The binder covers a largely helical surface of Mini-ribonuclease 3 from Thermoactinomycetaceae, where nonpolar and charged side chains lie side by side, bordered by loops. It is a 64-residue minibinder with two helices.

Target sequence: MDGILGQTGEPMKKQPQEFNPLLLAYLGDAVYELYIRYHLLARDDTRPNEIHGEAIRFVSARAQAEAVHRAEDWLTEEEKEVVRRGRNAKSKSMPKNAKPADYRYSTGFEALIGHWYLKGETERLQEAMERVIETLEGEMDDGK

Starting binder: HFSPAERKRNRAIVAAQAAKVQTRKIARARREGEEAGFDPDAIDPIVSLMRQPWLRPVHTLLNQ

Predicted structure:
Amino acid sequence: MDGILGQTGEPMKKQPQEFNPLLLAYLGDAVYELYIRYHLLARDDTRPNEIHGEAIRFVSARAQAEAVHRAEDWLTEEEKEVVRRGRNAKSKSMPKNAKPADYRYSTGFEALIGHWYLKGETERLQEAMERVIETLEGEMDDGK
Amino acid sequence: HFSPAERKRNRAIVAAQAAKVQTRKIARARREGEEAGFDPDAIDPIVSLMRQPWLRPVHTLLNQ
């Protein structure tokens, strides 16, 4: 299975789509951050020195957990399985400012984004990001 | 709303901020991946993708 890490004989390289969910989550974390920062820039109402504070409202473990919970209505069964694998992945590091359940769900969310990005599912990724942003901005308005 | 000149300056500032954030995320991924026992051969492809600052689908679609 894993031909990268020293299998005996003729090692077979692992396809990108089969990466461990934690590795996919690292990728998804980076991809999602870019989407959010460029979304905030496009809104044309946030100064650059305020972007970080506004971005936290989208990229926090709590926000990501909420986004993936709300996405269950429109994710495919395959996508839900990717989320579940990420939720169940072991991690030695946990953010100090996140509840354990929120962190596990956020890992699933990020793994899903990494999955779409790595597989080149660009249109699906774009659609999903628009829905996530709409969901989270709607909750901010409702909570105000 | 910002003027056209302010928007151009803001784009440059935000791009620089994003690059710094991505550098920190790459360092974190390498550190945490090594602690979790991943070989560099498993981590390096992911880090290589994280270094791509603007993939057209992400950037272009959000700004159109």

Every structure and outcome here comes from computational prediction, and none from laboratory measurement. Each design makes replacements in the best binder so far, called the working design, and is compared with it.

Q: What does K25A, in helix 1, do to the starting binder?

A: Computed binding goes down sharply. Binder Lys25 lies against target Ala30 and forms salt bridges with target Asp29 and Glu33, whereas alanine only grazes Ala30. The binder shifts and finds other salt bridges, but these apparently cannot replace a positive charge at this acidic spot.

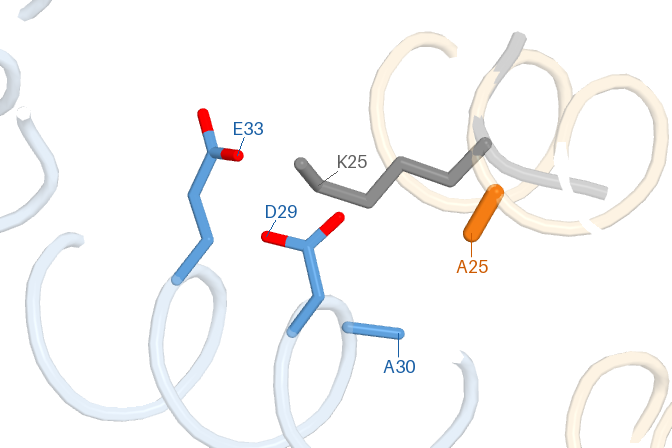
K25A is shown with target Asp29, Ala30 and Glu33, with the old side chain gray, the new one orange and target residues blue. These views use one predicted model apiece and draw its polar contacts as dashes; the text goes by what most predictions agree on, which may be fewer bonds.

Q: How does R7K, early in helix 1, fare?

A: It is predicted to be very damaging. Binder Arg7 rests against target Asp44 in a salt bridge. Lysine keeps the charge, but this design cannot be placed reliably on the target, so contacts do not explain the loss.

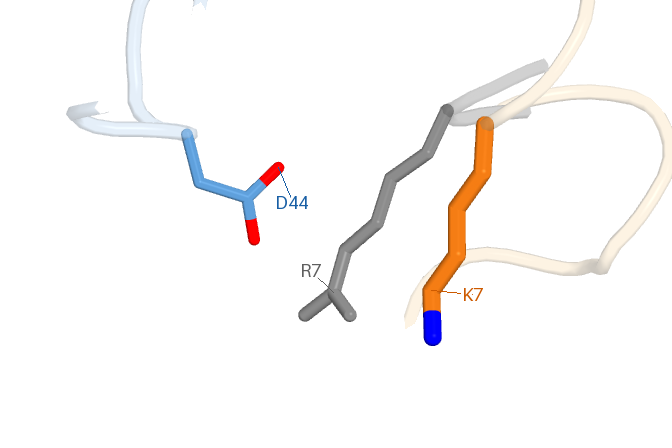
R7K is laid onto the earlier pose beside target Asp44.

Q: What follows from H1N, at the binder's N-terminus?

A: Computed binding holds steady. Binder His1 hydrogen-bonds to target Asp44, while asparagine simply rests against it, suggesting that this bond matters little. The starting binder remains the working design.

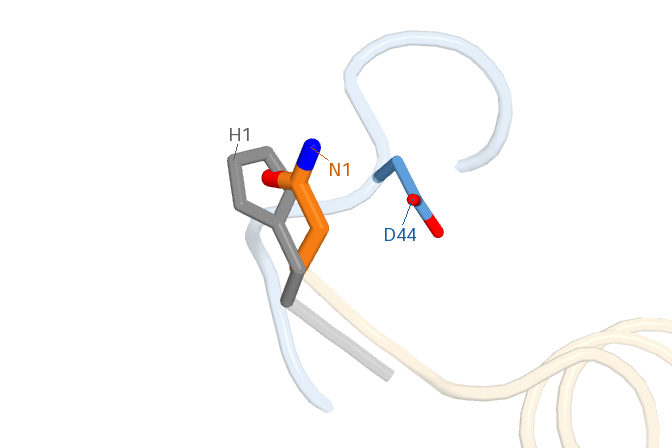
H1N is shown with target Asp44.

Q: And F2D, in the same loop?

A: Computed binding falls steeply. Binder Phe2 lies along the target loop from Asp44 to Arg47. Aspartate removes the ring and may be repelled by target Asp44 and Asp45, though no dependable pose emerges to support this.

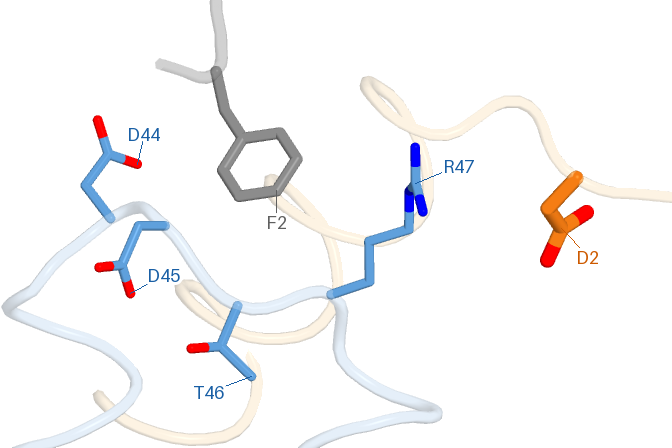
F2D is laid onto the earlier pose beside target Asp44, Asp45, Thr46 and Arg47.

Q: What is the effect of A42D+P53L, both in helix 2?

A: The pair is predicted to be advantageous. Binder Ala42 only brushes target Leu23, while Asp42 forms a salt bridge with target Lys14 and meets target Phe19. Binder Pro53 has no lasting contact, while Leu53 settles among target Ala30, Val31, Leu34 and Tyr117. Charge pairing, nonpolar burial and a more regular helix could all contribute, and neither replacement can be credited alone. Both enter the working design.

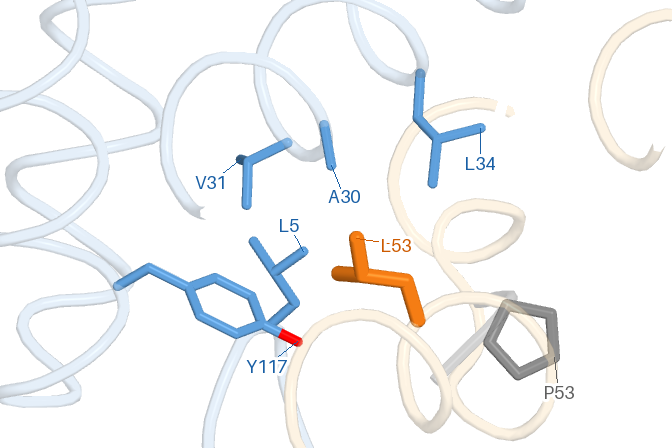
P53L is shown with target Leu5, Ala30, Val31, Leu34 and Tyr117.

Q: How does the working design respond to E35P, late in helix 1?

A: The replacement is predicted to be severely damaging. Binder Glu35 hardly reaches target Lys92, so there is little contact to lose. Proline lacks a backbone amide hydrogen and may disrupt the helix, but the resulting pose is too uncertain to tell.

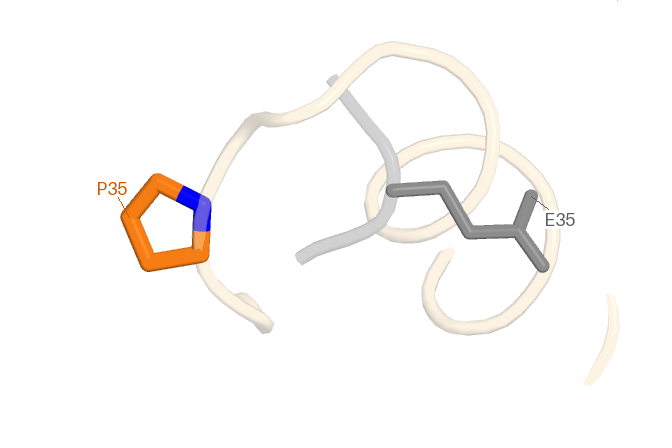
E35P is laid onto the earlier pose, with no target residue near enough to draw.

Q: What happens with P45T, in helix 2?

A: Computed binding goes up. Binder Pro45 touches target Met12, whereas threonine leans on target Phe19, and binder Val58 gains contact with target Tyr35. Packing against the aromatic ring may help, as may freeing the helix of a proline. Thr45 is carried forward.

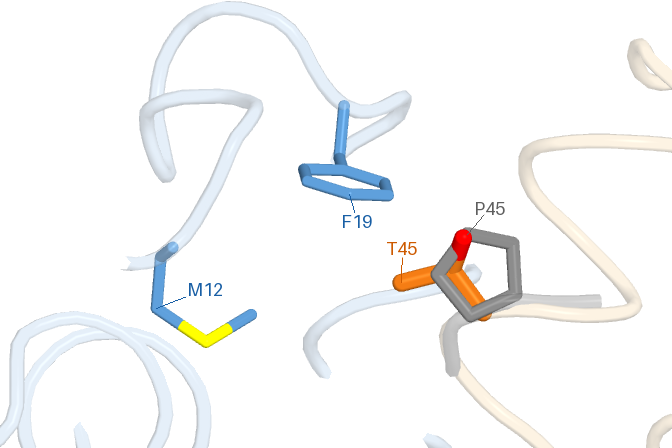
P45T is shown with target Met12 and Phe19.

Q: What does R56Q, farther along helix 2, do?

A: It is predicted to be tolerated, without gain, and is not kept. Neither arginine nor glutamine holds steadily to the target here, which probably explains the indifference.

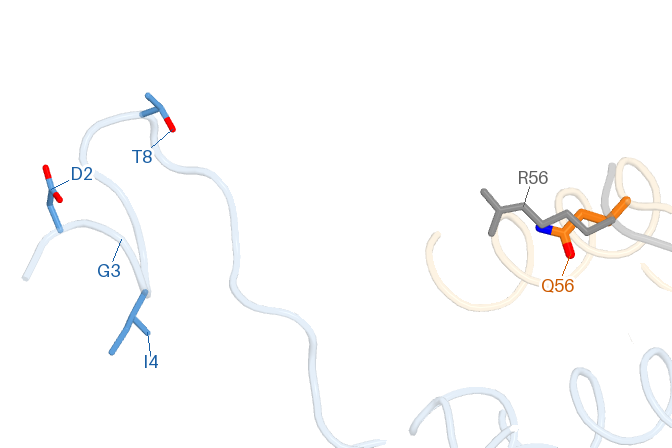
R56Q is shown with target Asp2, Gly3, Ile4 and Thr8.

Q: How does E35Q+L61M, one replacement in each helix, compare?

A: Computed binding stays about level. Binder Gln35 gives up a faint touch on target Lys92. Binder Leu61 skims target Thr122, while Met61 lies against target Leu34 and Tyr35, and binder Val58 loses its contact with that tyrosine. These changes may offset each other, and neither replacement is kept.

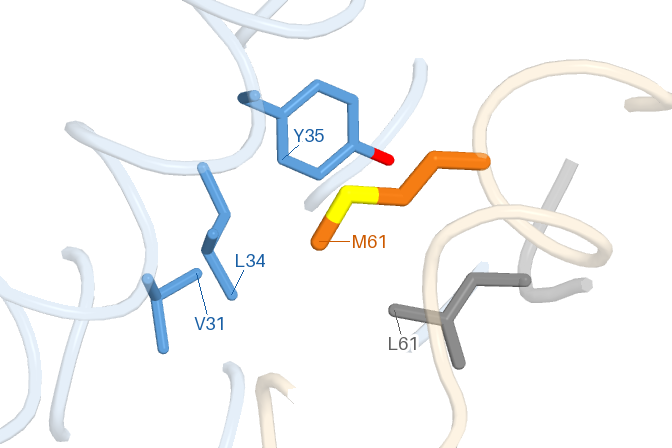
L61M is shown with target Val31, Leu34 and Tyr35, with the old binder laid onto the new pose.

Q: What comes of I46Y, in helix 2?

A: Computed binding goes far down. Binder Ile46 sits against target Phe19, Leu23 and Leu27. Tyrosine keeps these neighbors and adds target Leu24, but binder Met50 loses target Tyr26. A bulky ring with a polar tip probably fits this nonpolar patch poorly and disturbs nearby packing.

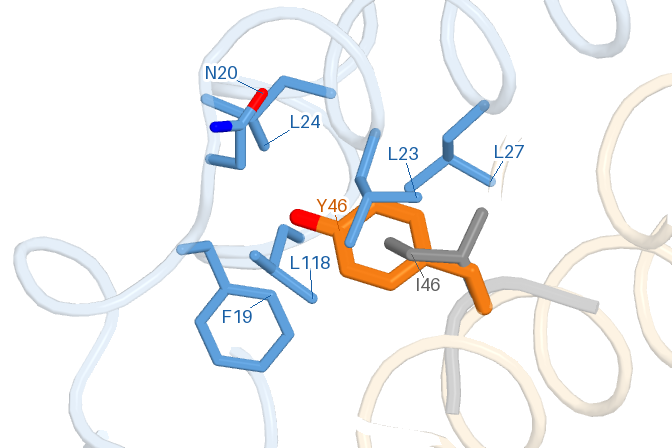
I46Y is shown with target Phe19, Leu23, Leu24 and Leu27.

Q: What about P57F, late in helix 2?

A: It is predicted to be advantageous. Binder Pro57 makes no persistent contact, whereas phenylalanine reaches target Ile4, Leu34 and Tyr38. Binder Leu53 and Thr60 also gain target Leu5 and Ile4, respectively. The ring plausibly completes a hydrophobic cluster that includes the target's N-terminal loop. Phe57 joins the working design.

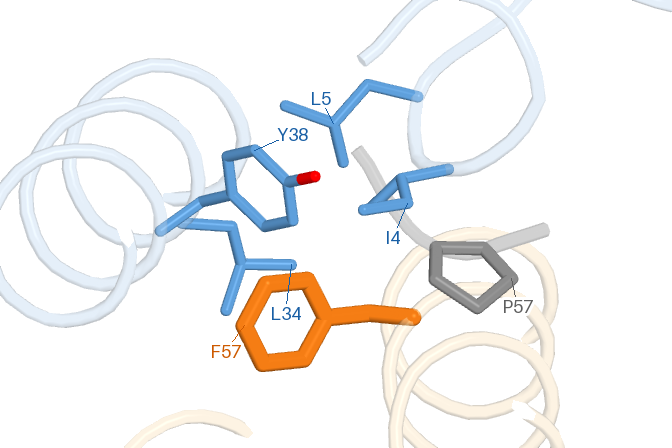
P57F is shown with target Ile4, Leu5, Leu34 and Tyr38.

Q: How does F57L, at that same position, fare?

A: Computed binding goes down. Leucine retains target Leu34 and Tyr38 but misses Ile4, while binder Leu53 loses target Leu5 and binder Leu61 loses target Leu41. Since leucine also suits a helix, the ring's reach seems to matter beyond the removal of proline. Phe57 stays.

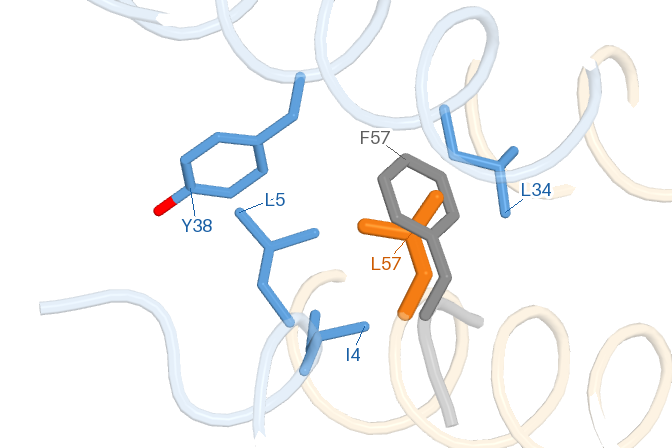
F57L is shown with target Ile4, Leu5, Leu34 and Tyr38.

Q: What does the charge reversal R56E do?

A: Computed binding is essentially unchanged. Binder Arg56 now hydrogen-bonds to the backbone of target Gln7, and glutamate trades this for a glancing contact with target Tyr117. As with glutamine, charge here seems unimportant. The working design keeps arginine.

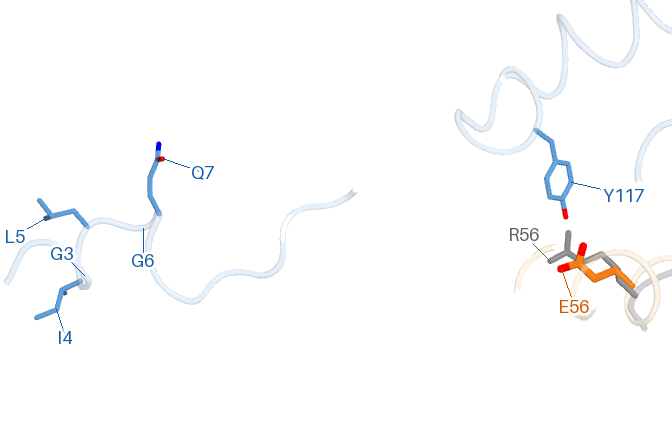
R56E is shown with target Gly3 through Gln7 and Tyr117.

Q: What does R7K do in the present working design?

A: This time it is predicted to be tolerated, though it is not adopted. Lysine preserves the salt bridge to target Asp44, while binder His1 and Phe2 lose their hydrogen bonds to that residue. The added packing along helix 2 may make the binder less dependent on this end.

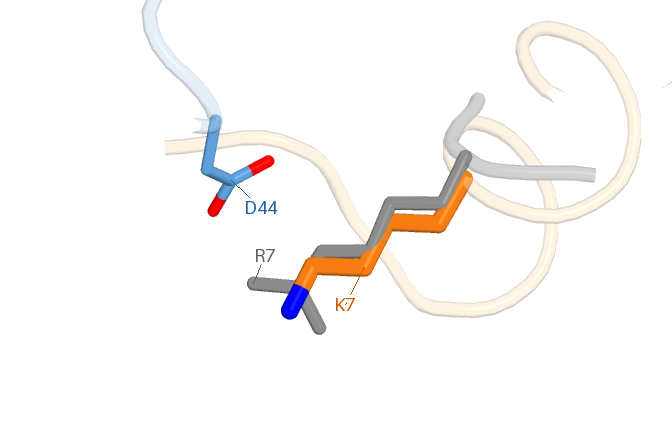
R7K is shown with target Asp44.

Q: And F2D in this same background?

A: Computed binding barely moves, in contrast to the earlier result. Aspartate gives up the ring's packing on the target loop and puts a like charge near target Asp44, and binder Arg7 loses its salt bridge. Again, a better anchored helix 2 may absorb the losses. Phe2 is retained.

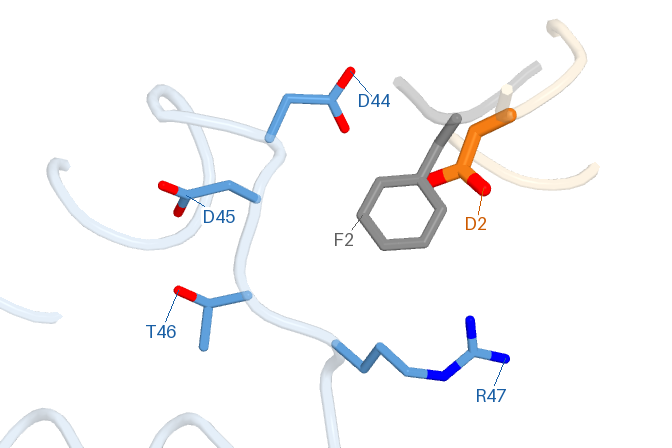
F2D is shown with target Asp44, Asp45, Thr46 and Arg47.

Q: What results from D39N, in the loop between the helices?

A: It is predicted to be tolerated, with no clear benefit. Aspartate and asparagine both sit at the fringe of target Lys14, so the charge probably contributes little. The working design is unchanged.

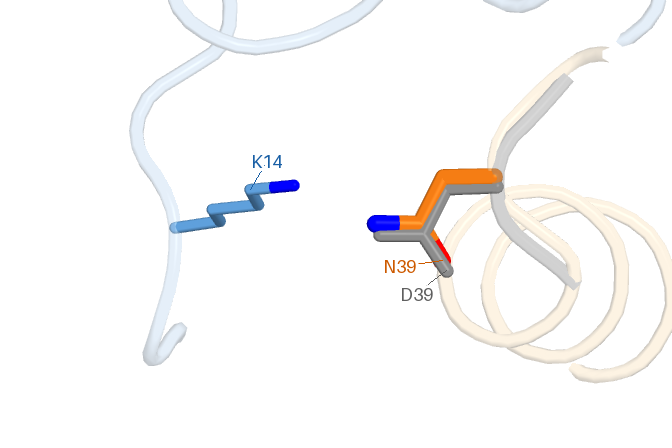
D39N is shown with target Lys14.

The best design overall carries A42D+P45T+P53L+P57F, with a confidently modelled interface and computed binding far above that of the start.

Its sequence: HFSPAERKRNRAIVAAQAAKVQTRKIARARREGEEAGFDPDDIDTIVSLMRQLWLRFVHTLLNQ

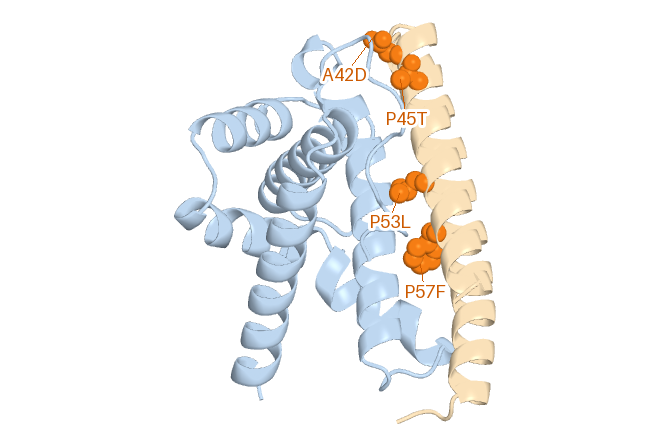
The whole final complex is shown with the target pale blue, the binder pale orange and side chains that differ from the start as orange spheres.

Against this target, the predictions favor a nonpolar face on binder helix 2: Ile46 against target Phe19, Leu23 and Leu27, Leu53 near target Val31 and Leu34, and aromatic Phe57 reaching target Ile4. Binder Thr45 and acidic Asp42 border this face, although Asp42 and Leu53 are only assessed together. On helix 1, they favor positively charged Lys25 facing target Asp29 and Glu33.

Binder positions 1, 39 and 56 accept the polar alternatives tried. Binder Phe2 and Arg7 are safer kept, though their replacements are tolerated once helix 2 packs more fully. The predictions disfavor alanine at binder position 25, tyrosine at 46, leucine in place of the ring at 57, and proline at the helical positions examined.